User: I want to learn what makes an antibody Fv better against the Mos1 transposase HTH domain-containing protein from the red palm weevil, Rhynchophorus ferrugineus. The shown sequence may be one domain of it.
Target: MDKKEFRVLIKYCFVKGKNTVQAKTWLDAEFPDTTPGKSTIKYWYAKFTRGDMSTEDGERSGRPKEVFTEKNI
Starting design, VH and VL: VH: EVQLVESGGGVVQPGGSLRLSCAASGFTFKKYDMHWVRQAPGKGLEWVSVINVIINKIYYADSVKGRFSISRDDSKNSLYLQMNSLRTEDTALYYCAKSSRPVDDDGYYDPSAMDVWGQGTTVTVSS VL: QSVLTQPPSASGTPGQRVTISCSGSSSNIGSDYVNWYQQLPGTAPKLLIYSNNKRPSGVPDRFSGSKSGTSASLAISGLQSEDEADYYCAALDDNDNIVFGGGTKLTVL

Backbone model:
């Protein structure tokens, strides 16, 4: 499974209403030893939660627009 | 050249407070997760806290929760650690660390990869 | 005590290959990425390996990382005297905390 294909599967899990734990569990069962780490799944879920449903990495680096900082303290 | 310079360390009594600062330069500060990591004399590394700008959350090690507060000022390229209710076991060299870029060429996000570290600032908590 | 377990020491002679193990659990190494840090005496840690097996720019290819199940390994081939340092593995856990191994002091004989 190529990395871009995993992003589409992560998006599928998100759209189906799986949380990140459920997504990791399902993907690990389907693709033993090749599923991305839970941190990568959380990264894509955070992006999708913001309404950015693209799975493209832009210039192949995955440079999202400025990531929200809740506040400077 | 990417640089991180910590300051604000010192000697305090138990129950005291200190505020550490980390001045950053050479990169777009606001785009990167920033960490505090400490090392007690003669001991190993212990992660303290992160401001995760990618996931938009702040996390603390259990040992410091409720006593330490991490913050950043993106206009000053500065990271801070407010340390309250200090204990002798908080005695350590405190490092500021910058995460690597958020997503690598393989599409992996690894928030635990810290590619630039400062020199550290020493905190001593003793009676 | 450390969530990730490393041998406290390792040794080798110049030119040899040395491995340093790191044992964790399904909640850290088993479900996320492993990093390795080198700490030379009196200096800050340096990122040596990230994302299980990738080298940052400037790290020689004689350093390599691997991961299997809940364990990881750092290999140093062609051992040199400047490799004498403390080595730490690290991973993210289920609470989004970074956990370090206890460190391995590598001595070059």
């Amino acid at each position: 499974m190529d990395k871009k294909e995993f992003r589409v599967l992560i998006k599928y899990c998100f759209v189906k209403g799986k949380n990140t734990v459920q997504a990791k569990t399902w993907l690990d069962a389907e693709f033993p030893d090749t599923t991305p780490g839970k941190s990568t799944i959380k990264y894509w879920y955070a992006k999708f939660t913001r309404g950015d449903m693209s799975t493209e990495d832009g210039e192949r680096s995955g440079r999202p627009k400025e990531v929200f900082t809740e506040k400077n303290i | 050249e990417v640089q991180l310079v910590e300051s604000g360390g010192g000697v305090v009594q138990p129950g005291g407070s200190l505020r550490l600062s980390c001045a950053a330069s050479g990169f777009t500060f606001k785009k990167y997760d920033m960490h505090w990591v400490r090392q007690a004399p003669g001991k190993g590394l212990e992660w303290v806290s992160v401001i995760n700008v990618i996931i938009n959350k702040i996390y603390y090690a259990d040992s410091v929760k409720g006593r330490f507060s991490i913050s950043r000022d993106d206009s000053k390229n500065s990271l801070y650690l407010q340390m309250n209710s200090l204990r002798t076991e908080d005695t350590a060299l405190y490092y500021c660390a910058k995460s690597s870029r958020p997503v690598d060429d393989d599409g992996y996000y690894d928030p635990s990869a810290m590619d630039v570290w400062g020199q550290g600032t020493t905190v001593t908590v003793s009676s | 005590q450390s969530v990730l377990t490393q041998p406290p020491s390792a040794s080798g002679t110049p030119g040899q290959r040395v491995t340093i193990s790191c044992s964790g659990s399904s909640s850290n190494i088993g479900s996320d990425y492993v990093n390795w840090y080198q700490q030379l005496p009196g200096t800050a840690p340096k990122l040596l390996i990230y994302s299980n097996n990738k080298r940052p720019s400037g790290v020689p290819d004689r350093f390599s990382g691997s991961k299997s199940g809940t364990s990881a390994s750092l290999a140093i081939s062609g051992l040199q005297s400047e490799d004498e340092a403390d080595y730490y593995c690290a991973a993210l856990d289920d609470n989004d905390n970074i956990v370090f191994g206890g460190g391995t002091k590598l001595t070059v004989l």
How does this design sit on the target?

Model: Residues are numbered sequentially along each chain. Every structure and every binding outcome here is computed, and none has been tested at the bench. In the model, both chains share a patch centred on target K38, S39, T40, K42 and Y43. On VH, I54 in CDR-H2 packs against target Y43 and makes a backbone H-bond to R50. In CDR-H3, V103 also packs against Y43, Y109 covers S39 and Y43 while its backbone H-bonds to T40, and P111 rests on S39. VL brings polar and acidic groups. In CDR-L1, S27 and S31 H-bond to K38, D32 H-bonds to S39, and Y33 H-bonds to T40 and to the backbone of G37. In CDR-L3, D93 makes a backbone H-bond to K38, while D94 and D96 form salt bridges with K38 and K42. So the binder offers acids to a lysine-rich surface and greasy or aromatic groups to Y43.

User: Take VH G107->K in CDR-H3 together with VL S27->F/D32->E in CDR-L1. What happens?

Model: This design is predicted to bind far more weakly, so the starting design remains the current lead. VH G107 lies lightly against target R7, T40 and W44, while VL S27 and D32 hold K38 and S39. With the edits, the model gives no pose that can be trusted, so the new contacts can't be read. One possible factor is that K107 brings positive charge towards R7, but the three edits can't be separated.

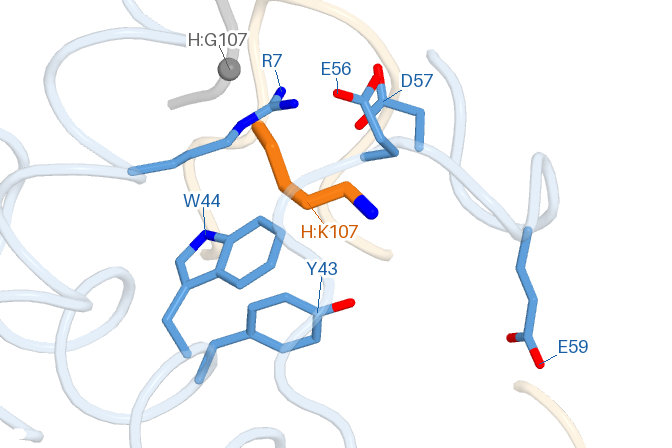
Close-up of VH G107->K near target R7, Y43 and W44, with the old side chain gray, the new one orange and the target blue. In every panel, a dashed line is a polar contact in that particular model; some don't hold up in repeat predictions, and the text doesn't count them.

User: Next, VH N56->L in CDR-H2 with VL L92->I in CDR-L3?

Model: Computed binding goes up, and both edits are carried forward in a new current lead. VH N56 has no lasting contact with the target, whereas L56 lightly meets R50. VL L92 grazes K38 and S39, and I92 grazes only S39. The whole pose also moves. These small changes don't explain the gain, and nothing shows which edit matters more.

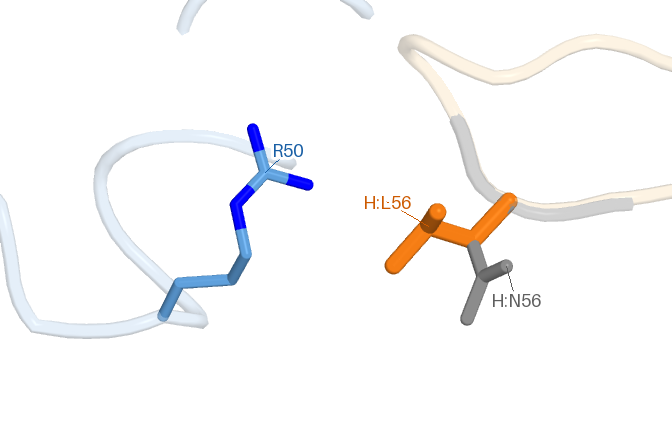
Close-up of VH N56->L near target R50, with the old binder laid onto the new pose.

User: On that lead, what about VH Y32->H in CDR-H1 and V103->A in CDR-H3, plus VL I92->V?

Model: Computed binding is essentially unchanged, so the current lead stays and none of these edits is kept. VH Y32 only brushes target F68, and H32 loses even that. V103 packs on Y43 and R60, while the smaller A103 has no lasting contact. VL V92 lightly touches K38 and S39, where I92 touches S39 alone. The pose shifts, and VH P111 comes away from S39. Losing that much packing without a predicted penalty is something the contacts leave unexplained.

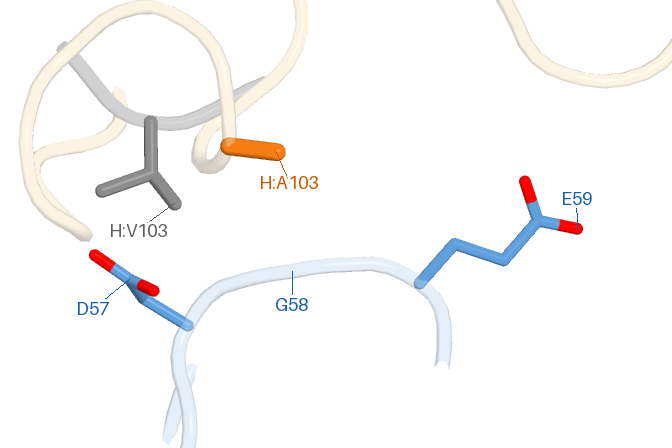
Close-up of VH V103->A near target D57, G58 and E59, with the old binder laid onto the new pose.

User: Now VH S100->R/V103->A, both in CDR-H3, with VL I98->T in CDR-L3?

Model: This design is predicted to bind much more tightly, and all three edits enter the current lead. R100 and T98 make no lasting target contact, as was true of the residues they replace. V103 gives up its packing on Y43 and R60, and A103 just grazes E59. The pose resettles: VH P102 now packs on Y43, and D106 packs on K3 and forms a salt bridge with it. In exchange, the backbone H-bonds from I54 to R50 and from D105 to K3 disappear. The new pairing of opposite charges at K3 probably contributes, though no single edit can claim the gain.

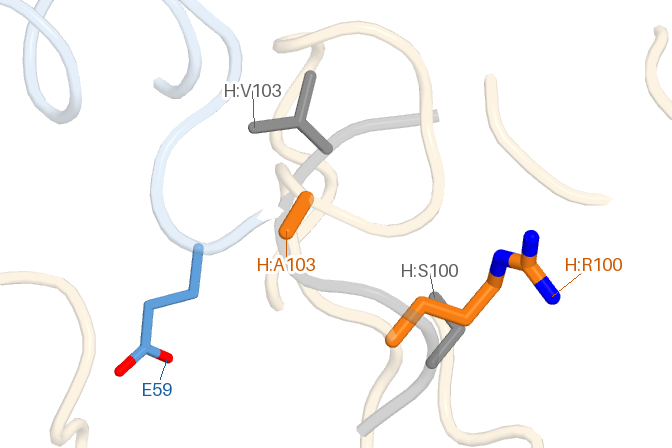
Close-up of VH V103->A and S100->R near target E59, with the old binder laid onto the new pose.

User: Try VH D106->W/Y108->M in CDR-H3 with VL D32->S in CDR-L1 and D96->L in CDR-L3.

Model: It is expected to hurt badly, and the current lead stands. VH D106 has its salt bridge with target K3 and a backbone H-bond to R7, and Y108 packs across K3, F6 and P36. On VL, D32 H-bonds to S39 and D96 pairs with K42. The model finds no reliable pose for the edited design. A likely reason is that three negative charges vanish from a surface rich in lysine.

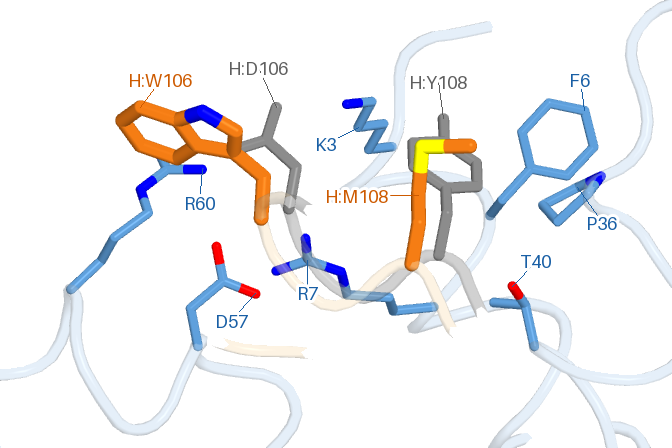
Close-up of VH D106->W and Y108->M near target K3, F6, R7 and P36.

User: And VH N52->L in CDR-H2, A103->V/P111->F in CDR-H3, with VL D96->N?

Model: The set is predicted to destabilize the complex strongly, so nothing is carried forward. L52 touches nothing steadily, just like N52. V103 regains packing on target Y43, and F111 stays on S39 as P111 does. On VL, N96 keeps an H-bond to K42 but not the salt bridge, Y33 adds packing on T40, and S27 loses its backbone H-bond to K38. Asparagine has no charge to offer K42, which may be part of the cost. The extra packing on Y43 evidently doesn't make up for the whole set.

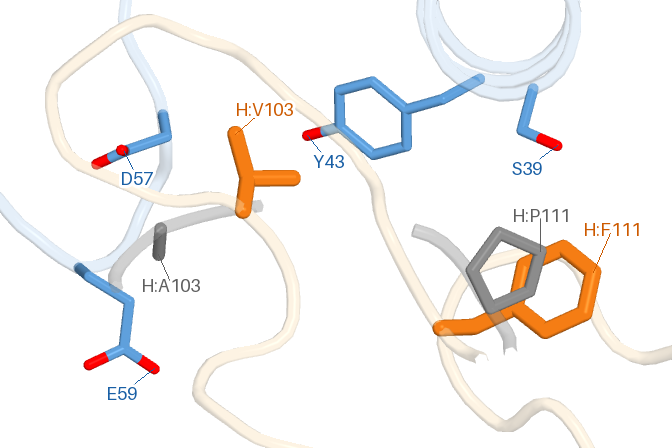
Close-up of VH A103->V and P111->F near target S39, Y43, D57 and E59.

User: What about VH Y32->H in CDR-H1 and S99->G in CDR-H3, with VL I92->V/N97->Q in CDR-L3?

Model: Computed binding goes up, and all four edits join the current lead. Three of the positions, VH 32 and 99 and VL 97, have no lasting target contact before or after. The fourth, VL 92, goes from grazing K38 and S39 to grazing S39 alone. The contacts therefore don't account for the improvement. Effects within the binder itself are possible, but that is a guess.

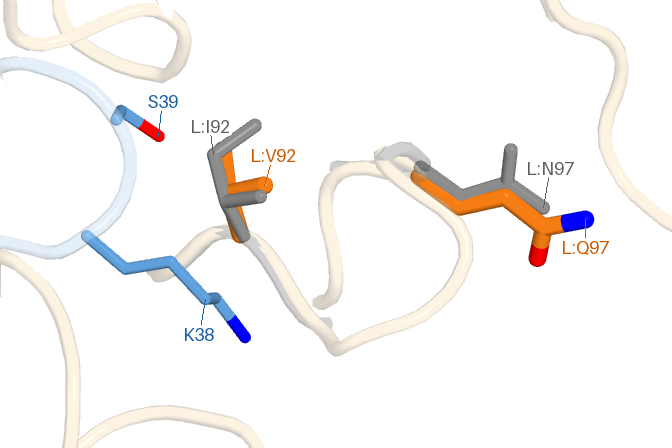
Close-up of VL I92->V and N97->Q near target K38 and S39.

User: From there, VH P102->M/G107->W in CDR-H3 and VL D96->Q?

Model: This one is predicted to bind far more weakly, and the current lead is unchanged. M102 still packs on target Y43, as P102 does. G107 makes a backbone H-bond to W44, whereas W107 spreads over K3, F6, R7 and P36. Y108 then loses F6. On VL, Q96 packs on K42 but has no salt bridge. The bulk of tryptophan probably displaces neighbouring contacts, and the lost charge at 96 may add to the harm.

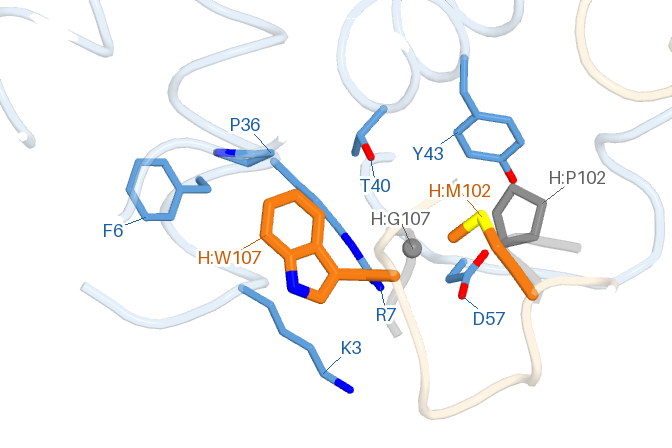
Close-up of VH G107->W and P102->M near target K3, F6, R7, P36 and Y43.

User: Consider VH L56->Q in CDR-H2 and P102->V in CDR-H3, with VL D32->S/D96->M.

Model: Computed binding goes down sharply, so the lead keeps its place. VH L56 lightly meets target R50 and P102 packs on Y43, while VL D32 holds S39 and D96 pairs with K42. No dependable pose emerges for the edited version. Removing two acids that face lysines is a plausible cause, but the VH edits may matter as well.

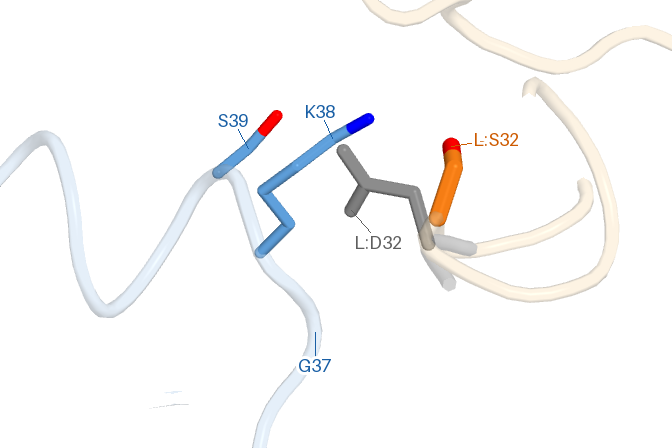
Close-up of VL D32->S near target G37, K38 and S39, with the variant laid onto the earlier design's pose.

User: A smaller set: VH Y109->V in CDR-H3 with VL D32->F in CDR-L1?

Model: It is expected to hurt a great deal, and neither edit is kept. VH Y109 packs on target S39 and Y43 and makes a backbone H-bond to T40. VL D32 packs on K38 and S39 and H-bonds to S39. The edited pose is too uncertain to interpret. Phenylalanine can't replace the H-bonds of D32, and valine is smaller than tyrosine and not aromatic, so either edit could be responsible.

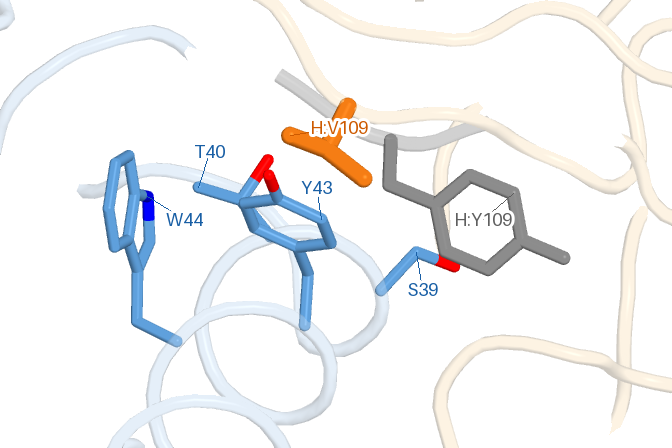
Close-up of VH Y109->V near target S39, T40, Y43 and W44.

User: Keep VH Y109->V, but pair it with VL D94->E in CDR-L3?

Model: The pair is predicted to destabilize the complex strongly, and the current lead holds. This time the pose is readable. V109 keeps the backbone H-bond to target T40 and packs on T40 and Y43, but it leaves S39. E94 has the same charge as D94, yet it only grazes K38 and the salt bridge is gone. I54 gains a backbone H-bond to R50, while Y108 loses F6. The smaller side chain at 109 is a likely weakness, since valine does poorly with either VL partner.

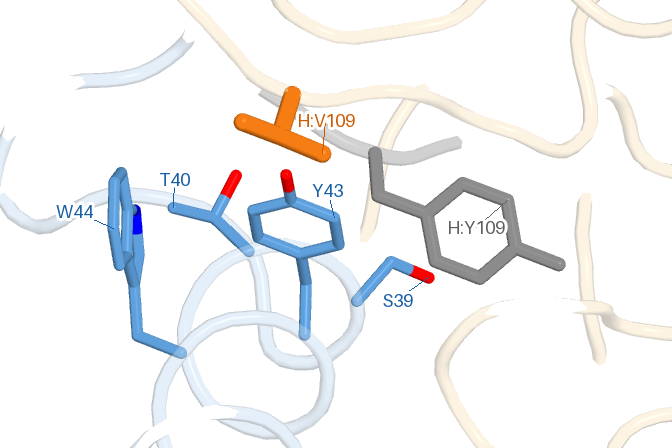
Close-up of VH Y109->V near target S39, T40, Y43 and W44.

User: Then larger aromatics: VH I54->W in CDR-H2 and Y108->W/Y109->W in CDR-H3, with VL D32->T?

Model: This design is predicted to bind more weakly, though the drop is not among the large ones, and the lead stays. W54 still packs on target Y43. W108 keeps K3 and P36 but trades F6 for T40. W109 holds S39 and Y43 and makes backbone H-bonds to S39 and T40. On VL, T32 packs on K38 but has lost the H-bonds to S39, and K54 now sits close to K3, like charge near like. The loss of the acid at 32 may explain much of the drop, as the tryptophans keep most of the packing.

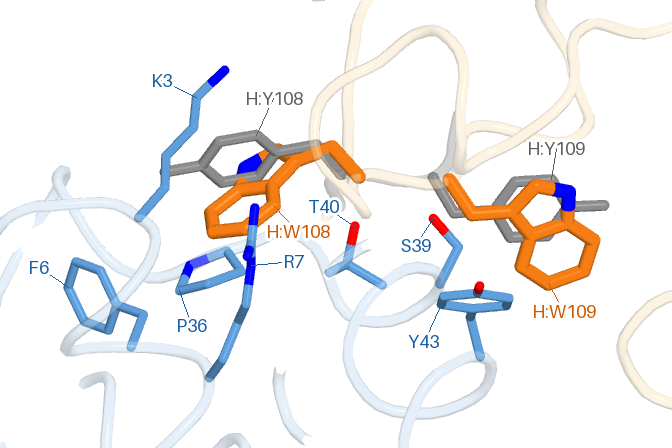
Close-up of VH Y108->W and Y109->W near target K3, F6, P36, S39 and Y43.

User: How about VH P102->K/Y108->F in CDR-H3, with VL Y33->W in CDR-L1 and D94->V in CDR-L3?

Model: Computed binding falls steeply, and no edit is carried over. K102 merely grazes target Y43, and F108 keeps P36 but loses K3 and F6. W33 lightly touches G37, S39 and T40 without the H-bonds of Y33, and V94 has no charge to pair with K38. VH D106 also loses its backbone H-bond to R7, and VL S31 its H-bond to K38. I54 gains a backbone H-bond to R50, and A103 gains contact with Y43. The lost polar and charged partners probably outweigh those gains.

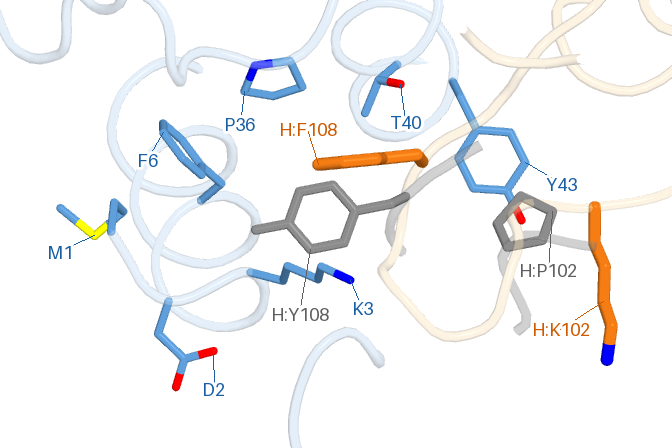
Close-up of VH Y108->F and P102->K near target K3, F6, P36 and Y43.

User: Just two in CDR-H3: VH D106->A/Y109->N?

Model: The pair is expected to hurt badly, so the current lead remains. A106 has no lasting contact, which removes the salt bridge with target K3 and the backbone H-bond to R7. N109 finds new H-bonds to R7 and D57, keeps its backbone H-bond to T40, and packs on Y43 and W44, but it leaves S39. Elsewhere, G107 loses its backbone H-bond to W44, and VL Y33 swaps its H-bond to T40 for packing on P36. I54 gains a backbone H-bond to R50. Losing the charge opposite K3 is a likely part of the problem.

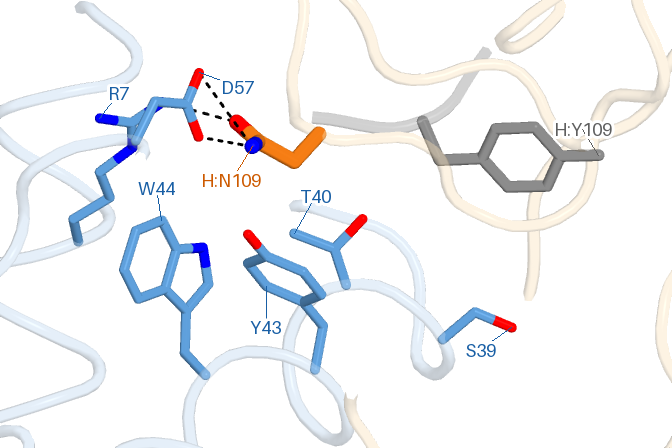
Close-up of VH Y109->N near target R7, S39, Y43, W44 and D57.

User: VH G107->T/Y109->S/P111->L, all in CDR-H3?

Model: Predicted binding is much weaker, and all three are dropped. T107 packs on target R7, but the backbone H-bond from G107 to W44 is lost. S109 keeps only the backbone H-bond to T40, with none of tyrosine's packing on S39 and Y43. L111 moves from S39 to Y43. D106 loses its backbone H-bond to R7, while I54 gains one to R50. Serine is probably too small to fill the place of Y109.

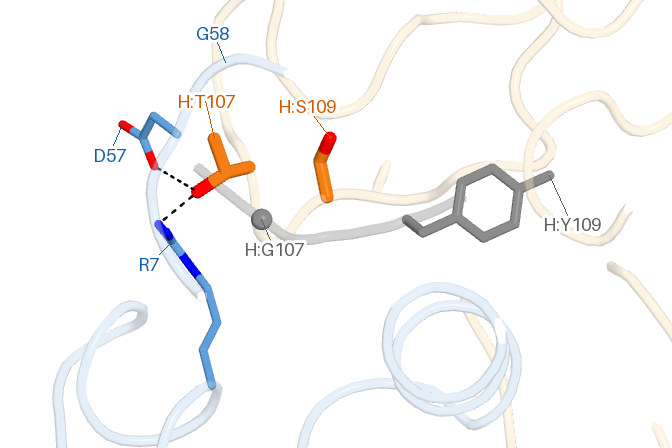
Close-up of VH G107->T and Y109->S near target R7, D57 and G58, with the old binder laid onto the new pose.

User: VH L56->N in CDR-H2 with G99->S/A103->V/P111->E in CDR-H3?

Model: The set is predicted to destabilize the complex strongly, and the lead is untouched. Three of these edits restore starting residues, at 56, 99 and 103. The fourth replaces P111, which packs on target S39, with an acid. L56 and A103 make only light contacts, and G99 makes none that lasts. The model offers no trustworthy pose, so the contacts don't show which change does the damage.

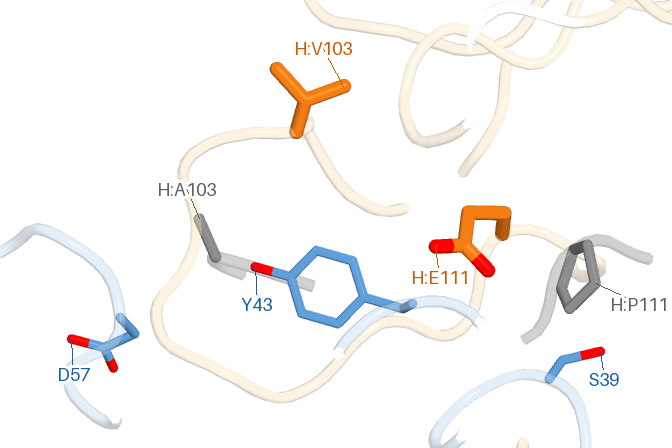
Close-up of VH P111->E and A103->V near target S39, Y43 and D57, with the variant laid onto the earlier design's pose.

User: VH D106->I/Y108->D/Y109->I in CDR-H3, with VL Y33->Q in CDR-L1?

Model: Computed binding drops sharply, and the current lead stays as it is. I106 packs widely, on target K3, F6, R7, I10 and P36, but it can't form the salt bridge with K3. D108 has no lasting contact where Y108 packs on K3, F6 and P36. I109 keeps the backbone H-bond to T40 and packs on T40, Y43 and W44, without S39. Q33 only grazes G37. I54 gains a backbone H-bond to R50, and D104 ends up close to D57, two negative charges together. More greasy contact at 106 evidently doesn't rescue the set, perhaps because K3 needs an acid.

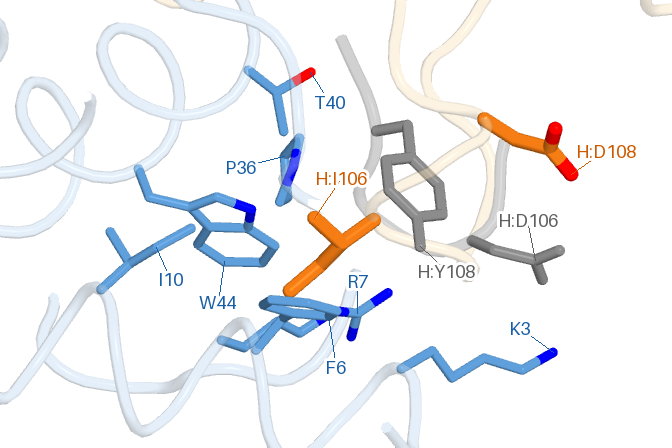
Close-up of VH D106->I and Y108->D near target K3, F6, R7, I10 and P36, with the old binder laid onto the new pose.

User: And VH I54->A/L56->N in CDR-H2 with G99->S/P111->E in CDR-H3?

Model: It is predicted to bind far more weakly, and none of the four is kept. I54 packs on target Y43, L56 lightly meets R50, and P111 rests on S39. No confident placement results from the edits, so their contacts can't be compared. Alanine is much smaller than isoleucine, so weaker packing on Y43 is a reasonable suspicion, but the other edits may contribute.

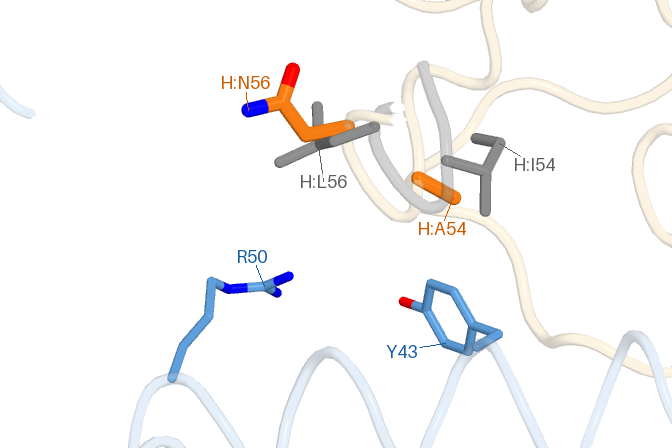
Close-up of VH I54->A and L56->N near target Y43 and R50.

User: So which design is best overall, and how does it differ from the start?

Model: The best is the one that took on VH Y32->H/S99->G and VL I92->V/N97->Q. Relative to the start, it carries VH Y32->H/N56->L/S99->G/S100->R/V103->A and VL L92->V/N97->Q/I98->T, and it is predicted to bind much more tightly.
Final design, VH and VL: VH: EVQLVESGGGVVQPGGSLRLSCAASGFTFKKHDMHWVRQAPGKGLEWVSVINVIILKIYYADSVKGRFSISRDDSKNSLYLQMNSLRTEDTALYYCAKGRRPADDDGYYDPSAMDVWGQGTTVTVSS VL: QSVLTQPPSASGTPGQRVTISCSGSSSNIGSDYVNWYQQLPGTAPKLLIYSNNKRPSGVPDRFSGSKSGTSASLAISGLQSEDEADYYCAAVDDNDQTVFGGGTKLTVL

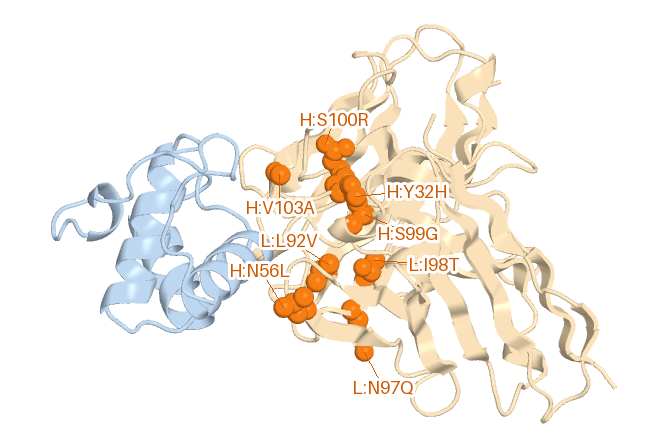
The whole final complex, with the target pale blue, the binder pale orange and the side chains that differ from the start shown as orange spheres.

User: What does this target want from a binder?

Model: The predictions favor acids facing its lysines. VH D106 serves K3, VL D94 serves K38 and VL D96 serves K42, and every replacement tried at these positions sits in a design with a large predicted loss. That includes D94->E, so charge alone may not be enough. VL D32 also looks worth keeping for its H-bonds to S39, since glutamate, serine, phenylalanine and threonine all appear in losing sets.

In the middle of CDR-H3, the predictions favor large aromatics. Y109 covers S39 and Y43, and valine, asparagine, serine and isoleucine there all accompany large losses. Tryptophan appears only in a set with a milder loss. Y108 is best left as tyrosine over K3, F6 and P36. I54 and P102 suit Y43, P111 suits S39, and G107 is better left small. VL Y33, with its H-bonds to G37 and T40, also looks worth keeping.

The improvements come mostly from positions with little or no direct contact, so the contact list alone is a poor guide to what can be changed. At VH 103, small alanine is in the lead, and both returns to valine come in losing sets. Above all, avoid giving up an acid opposite a lysine in exchange for more greasy contact. Because edits were always made in groups, each of these lessons is a leaning, not a proven effect of one residue.